# Replacements in an antibody Fv against a HigA antidote protein

The target is a HigA-family addiction module antidote protein from Desulfobulbales: MGAMHNPPHPGEIIKEDVLEAEGISVTEASRQLGVSRVTLSRLLNGKSGISVDMALRLSQWLGTTPELWLRMQDSCDLWQAGKTKRPKVKPLQSRETTSSPS

The starting Fv, numbered sequentially along its heavy (H:) and light (L:) chains, is: VH: QVQLQQSGAELVRPGASVTLSCKASGYDTTVSIIHWVKQTPVHGLEWIGTIDLEEDETAYNQKFKGKAILTAGKSSSTAYMELRSLTSEDSAVYYCTGIKHGVYYWGQGTLVTVSA VL: DVVMTQTPLSLPVSLGDQASISCRSSQSLGTPLGKYLLHWYLQKPGQSPNLLIYKGDNRASGVPDRFSGSGSGTDFTLKISRVEAEDLGVYFCSQDRKKPITFGGGTKLEIK

Modelled complex:
Amino acid sequence: MGAMHNPPHPGEIIKEDVLEAEGISVTEASRQLGVSRVTLSRLLNGKSGISVDMALRLSQWLGTTPELWLRMQDSCDLWQAGKTKRPKVKPLQSRETTSSPS
Amino acid sequence: QVQLQQSGAELVRPGASVTLSCKASGYDTTVSIIHWVKQTPVHGLEWIGTIDLEEDETAYNQKFKGKAILTAGKSSSTAYMELRSLTSEDSAVYYCTGIKHGVYYWGQGTLVTVSA
Amino acid sequence: DVVMTQTPLSLPVSLGDQASISCRSSQSLGTPLGKYLLHWYLQKPGQSPNLLIYKGDNRASGVPDRFSGSGSGTDFTLKISRVEAEDLGVYFCSQDRKKPITFGGGTKLEIK
């Protein structure tokens, strides 16, 4: 149940599957994306999530849809949130309906 | 074009340490990621670890933790690998390899021979 | 660790033959970006490995078009359409999708 075996943070995908795989430094990637190095570094290390603005930049840079990045963020968020206990929520009760055909 | 120049062959005694170097050079080259790879006839090619020359960050194959120490000379674009407590099992050719635009460039290799 | 299994270990050929080398990984090498982090190298005697194919099917600069890579998921193939003398040596696949980076055991392409 280690964190590294669960849905990857989108920052991890960018760091490993883009930057490391292509040999691009954080400095150069931030320059190409038009963001500060600090902003990108926080994302790559999982200290921030992907904003809509970043998803749009990444989609242009990498030729993906912005939804790809946002869905990865959501999957990661749901898995992380699921590790915390929550009060039980009952299913919405439907009213009984009765009909008398005749 | 990226060129990686490795230090020369080493003949060392068991128990000693040795430091190998890998210098990136060439026109218009910025190589930030250097991998080190060991090659023996018995085990083939084995990744030792990676150093990011810009971030000064390392990652190691667990098999080589404690054996290999990766460092960098940032201003000289040089990666270093120290091999400690040498045994005959450390006799191998050691390569560095760097990545630029998704393409791997390999150094010429350094032969390390550990002999009593 | 991702285990890379290469077959055959030795591949004797006549010049002009087609050659095919298989590489199978113990885990999928696909990324969410639709790429496969699987690479092919040729190591000639006395030389370092030289990249032939990167990311499954992309020929490296200067590599003749008789070399092609294919495959997906866990099953990858390198093909040489007409073997020439300069193609002889040991071929390796490698993956860098997951650390540790791992290599296949090699396939020696040699003359019958």

Nothing here rests on binding measurements; every structure and effect is predicted.

1. Is L:T31R, in CDR-L1, predicted to make the binder stickier? No, about equally sticky. Threonine rests against the target's D17, while arginine keeps that contact and forms salt bridges to E16 and D17. However, L:R97 loses its own bridge to D17, so the gain may be largely a trade. The starting design remains the running best.

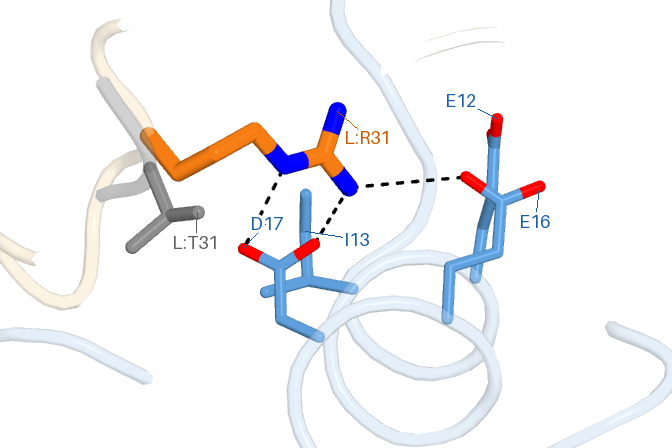
L:T31R near target E16 and D17, with the old side chain gray, the new one orange and target residues blue. These views use one predicted model apiece and draw its polar contacts as dashes; the text follows the consensus of the predictions, so the two can differ.

2. What's the predicted verdict on H:I99T, in CDR-H3? Unfavourable, with far weaker binding. Isoleucine lies against target E22 and G23, where a helix gives way to a loop. The mutant has no reliable bound arrangement, suggesting that the smaller, more polar threonine covers this turn poorly.

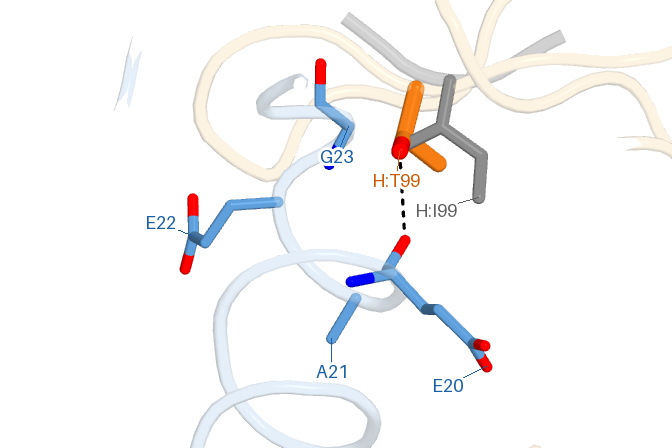
H:I99T beside target E22 and G23.

3. How would you characterise the modelled outcome of H:G102Y, also in CDR-H3? Greatly impaired binding. Glycine hydrogen-bonds through its backbone to target E22, whereas the tyrosine mutant cannot be placed with confidence. This close approach probably needs glycine's smallness or flexibility.

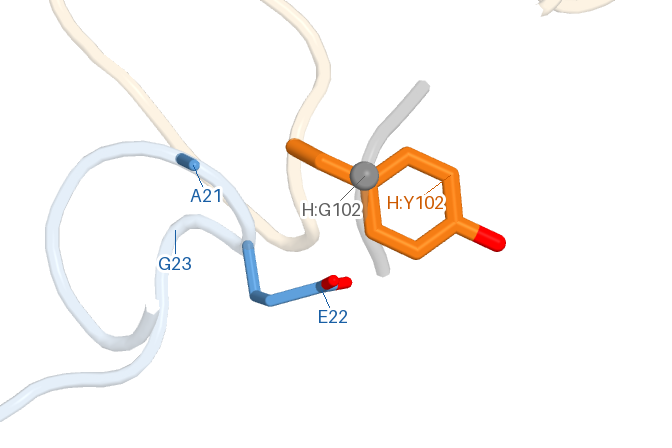
H:G102Y with target A21, E22 and G23.

4. Up, down or flat: where does H:Y104T send predicted binding? Down. Neither residue at this CDR-H3 position steadily touches the target. Elsewhere some packing is gained, but the L:R97 bridge to D17, the L:L37 contact with A21 and a hydrogen bond from H:G102 to E22 disappear. Tyrosine may support the binding loops indirectly.

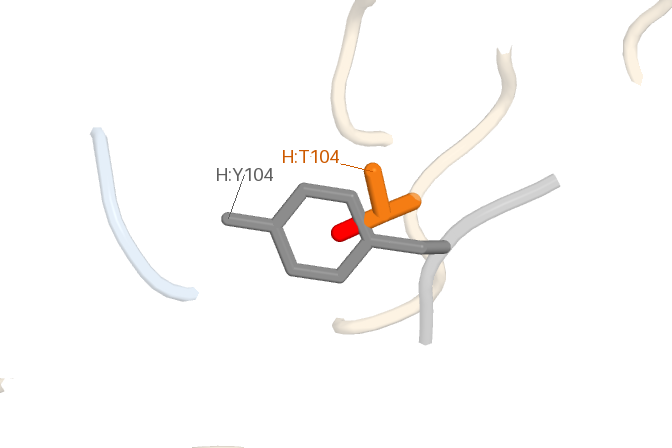
H:Y104T, with no target residue close enough to draw.

5. Is the H:I99W mutant expected to bind more strongly or more weakly? Much more weakly. Isoleucine's fit against E22 and G23 gives way to an uncertain placement. With both threonine and the bulky tryptophan faring badly, shape seems to matter here, and hydrophobicity alone is not enough.

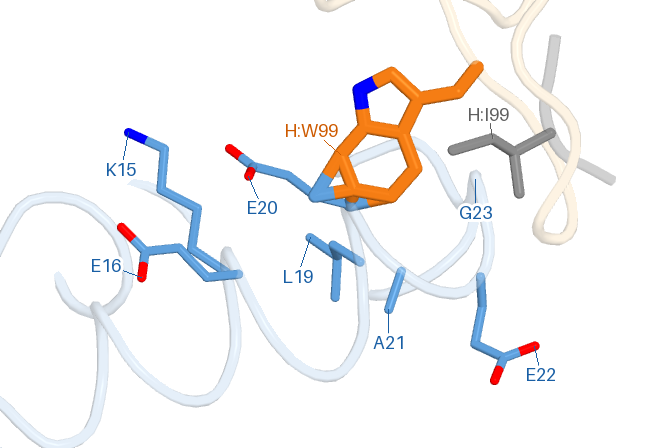
H:I99W near target A21, E22 and G23.

6. Does L:P32V, in CDR-L1, make the modelled binder stickier? Yes, stickier. Proline touches target I13 and M72. Valine keeps both, reaches L68 and D17, and makes a backbone hydrogen bond to D17, plausibly helped by the amide hydrogen that proline lacks. Meanwhile L:L33 shifts from W69 to L62, and H:I99 gains A21. This mutant becomes the running best.

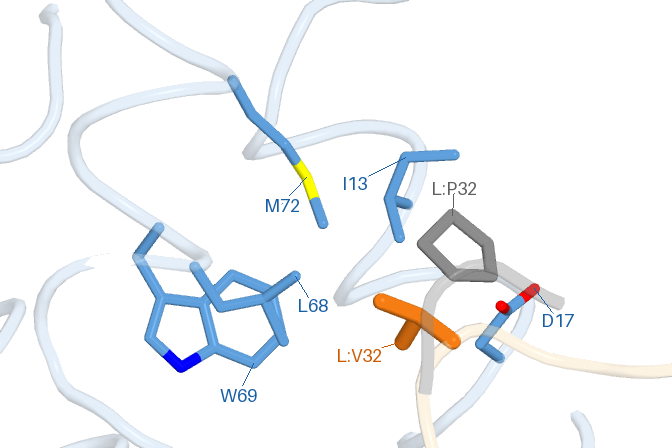
L:P32V among target I13, D17, L68 and M72.

7. What verdict do the predictions give on L:T31A? Unfavourable: binding is much weaker. Threonine sits against D17, which alanine only grazes. H:I99 also loses A21, and H:G102 loses a hydrogen bond to E22. Since arginine was tolerated earlier, the position probably needs enough side chain to reach D17.

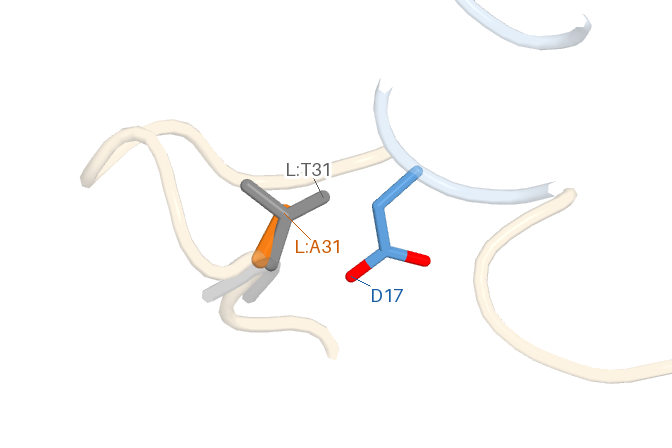
L:T31A beside target D17.

8. How is the computed outcome of L:D57S, in CDR-L2, best described? Essentially unchanged binding. Neither aspartate nor serine holds a contact with the target, which may be why removing the charge matters little. L:V32 slips off D17 at no evident cost, and the running best stays.

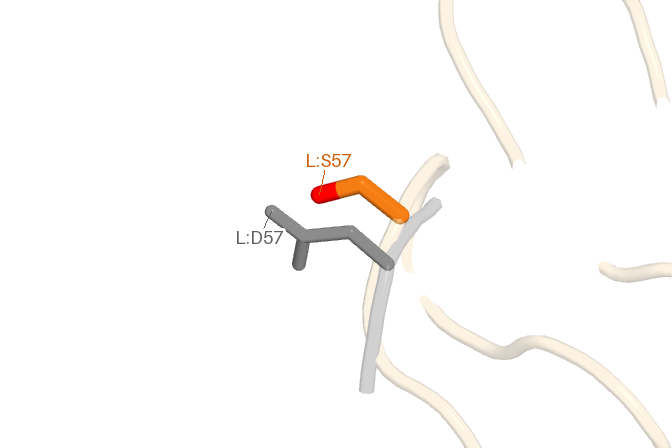
L:D57S, with no target residue within drawing range.

9. Does predicted binding go up, go down or stay flat with L:L33A, in CDR-L1? Down, by a large margin. Leucine nestles against target L62, while the alanine mutant finds no dependable position on the target. Shortening the side chain likely removes a hydrophobic anchor.

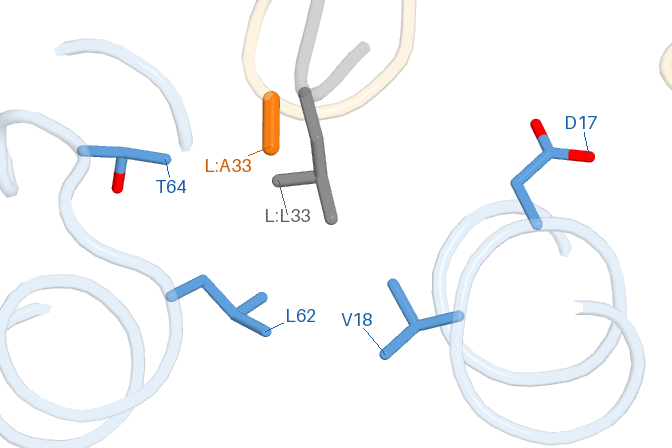
L:L33A near target V18, L62 and T64.

10. Which word fits the predicted binding of H:I33Y, in CDR-H1: stronger or weaker? Stronger. Isoleucine makes no lasting contact, but tyrosine lies along target L19, E20, G23 and I24 and hydrogen-bonds to the I24 backbone. Its longer reach, flat ring and polar tip appear to suit this exposed turn, outweighing the loss of L:V32's packing with D17 and L68. The running best now carries L:P32V and H:I33Y.

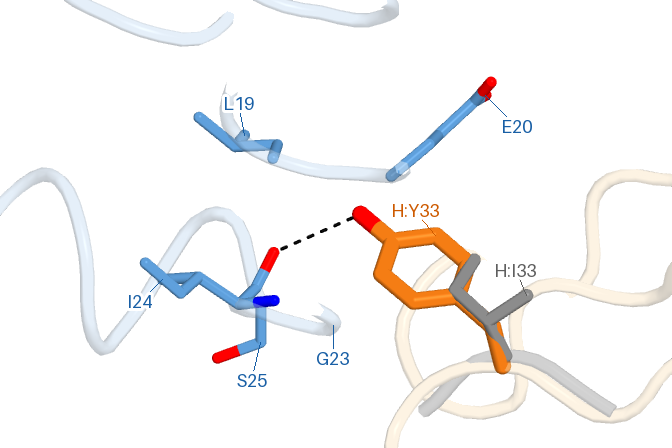
H:I33Y alongside target L19, E20, G23 and I24.

11. Should H:S32P, also in CDR-H1, make the binder stickier? No, it is predicted to be about as sticky. Serine touches target S25, and proline extends that contact to G23 and I24. H:G102 loses a hydrogen bond to E22, perhaps offsetting the gain. Serine stays.

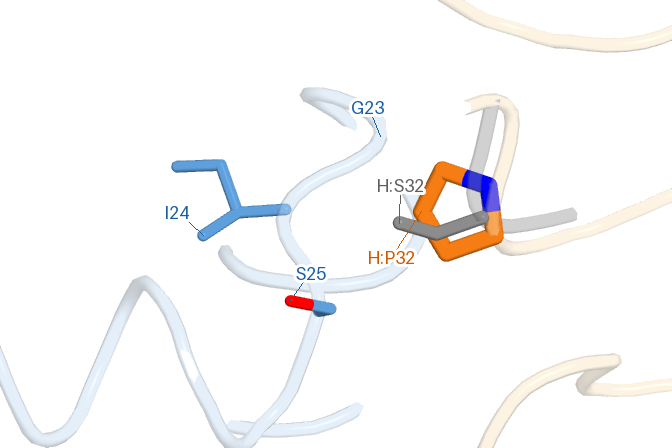
H:S32P with target G23, I24 and S25.

12. What's the computed verdict on L:G30L, in CDR-L1? Neutral, with binding about the same. Like glycine, leucine has no stable contact with the target, so its added bulk seems to go unused. L:V32 regains D17 and L68 without clear benefit, and glycine is kept.

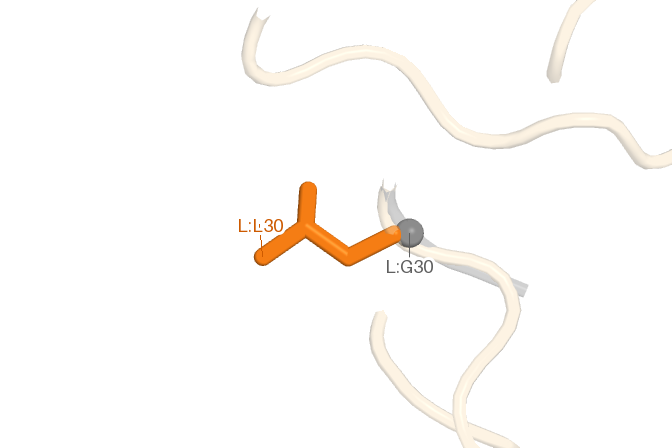
L:G30L, with no target residue near enough to show.

13. How would you describe the predicted outcome of H:I99R? Severely impaired binding. Isoleucine covers A21, E22 and G23; arginine hydrogen-bonds to the A21 backbone but no longer covers E22. H:Y33 loses its packing with I24 and H:E54 its hydrogen bond to S25, although H:E57 gains a salt bridge to K15. New polar bonds apparently cannot replace isoleucine's compact fit.

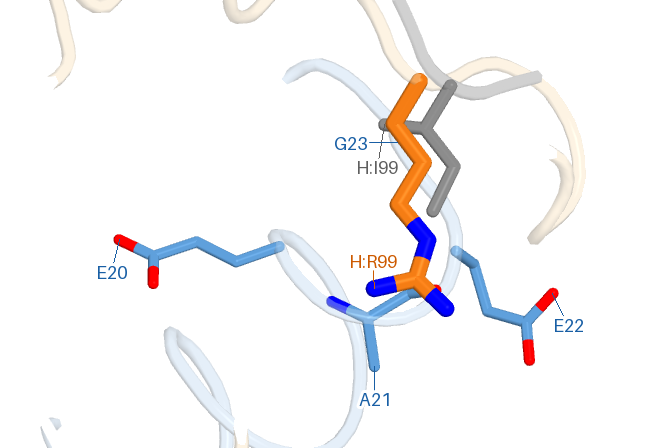
H:I99R beside target A21, E22 and G23.

14. Up, down or flat: how does H:V31I, in CDR-H1, affect modelled binding? Flat. Neither side chain steadily engages the target, so the extra carbon presumably has nothing there to press against. The running best keeps valine.

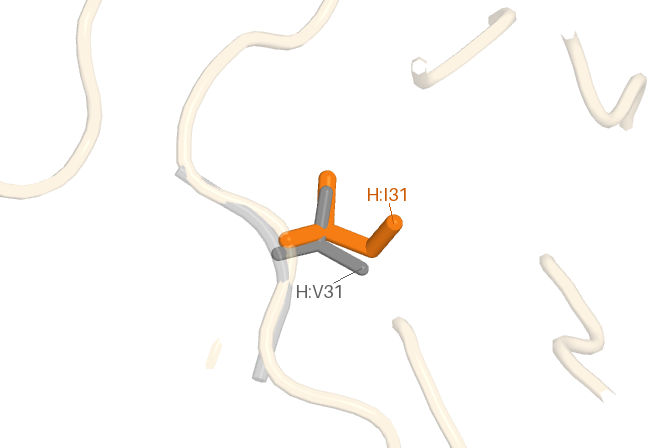
H:V31I, with no target residue in drawing range.

15. Is predicted binding stronger or weaker with L:V32I? Neither; it is about equal. In the running best, valine touches I13, W69 and M72. Isoleucine exchanges W69 for L68 and makes a backbone hydrogen bond to D17. The hydrophobic patch seems to accept either branched residue, and valine is retained.

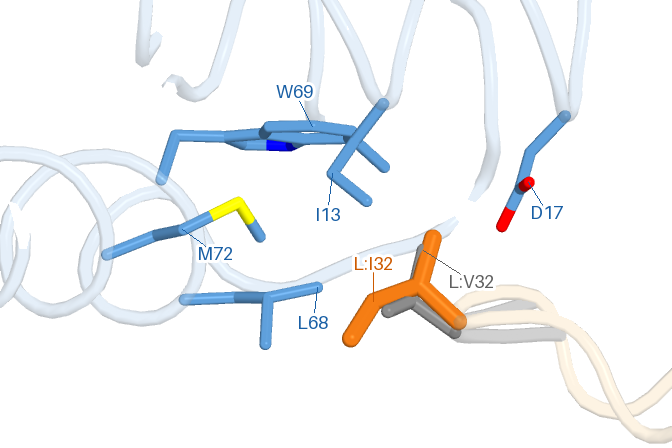
L:V32I among target I13, L68, W69 and M72.

16. Is H:G102K expected to make the binder stickier? No, far less sticky. Lysine touches E22 and forms a salt bridge with it, but glycine's backbone hydrogen bonds are gone. H:I99 also loses E22, and H:E54 its bond to S25. As with tyrosine, a large side chain probably disturbs the close backbone pairing, even when its charge suits the target.

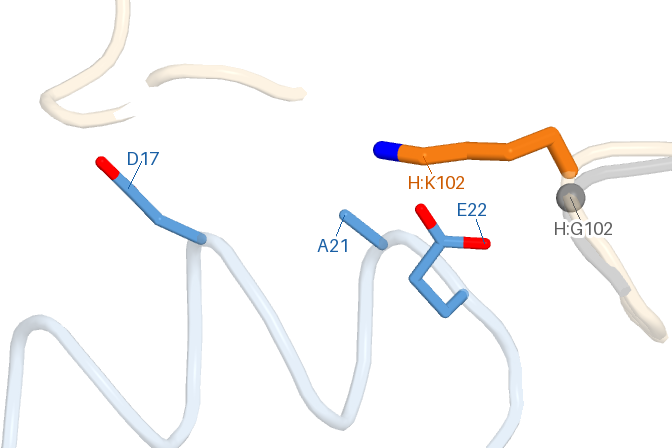
H:G102K near target D17, A21 and E22.

The overall best design combines L:P32V and H:I33Y and is predicted to bind far better than the start, with moderate confidence in its interface: VH: QVQLQQSGAELVRPGASVTLSCKASGYDTTVSYIHWVKQTPVHGLEWIGTIDLEEDETAYNQKFKGKAILTAGKSSSTAYMELRSLTSEDSAVYYCTGIKHGVYYWGQGTLVTVSA VL: DVVMTQTPLSLPVSLGDQASISCRSSQSLGTVLGKYLLHWYLQKPGQSPNLLIYKGDNRASGVPDRFSGSGSGTDFTLKISRVEAEDLGVYFCSQDRKKPITFGGGTKLEIK

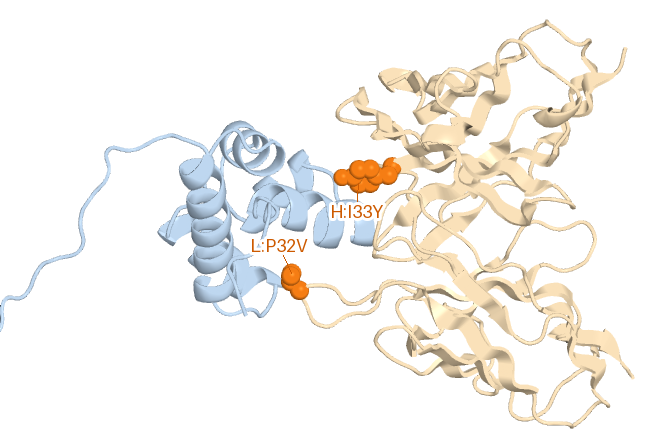
The final complex, with the target pale blue, the binder pale orange and the side chains changed by L:P32V and H:I33Y as orange spheres.

For this target, the predictions favor a close fit around the turn from L19 to S25. That means tyrosine at H:33, compact hydrophobic isoleucine at H:99, and glycine at H:102, whose backbone joins that of H:H101 in bonding to E22. On the hydrophobic surface nearby, they favor valine or isoleucine at L:32 against I13 and M72, and leucine at L:33 against L62. L:31 needs a side chain that reaches D17.

Complementary charges complete the modelled interface, though none was replaced to test its worth: L:R97, L:K99 and L:K55 pair with D17, E20 and E22, while H:E54 and H:E55 pair with R37.

The predictions argue against trimming L:31 or L:33 to alanine, making H:99 bulkier or more polar, putting large residues at H:102, or shrinking H:Y104 to threonine. They give no reason to add a salt bridge at the expense of backbone pairing or close packing.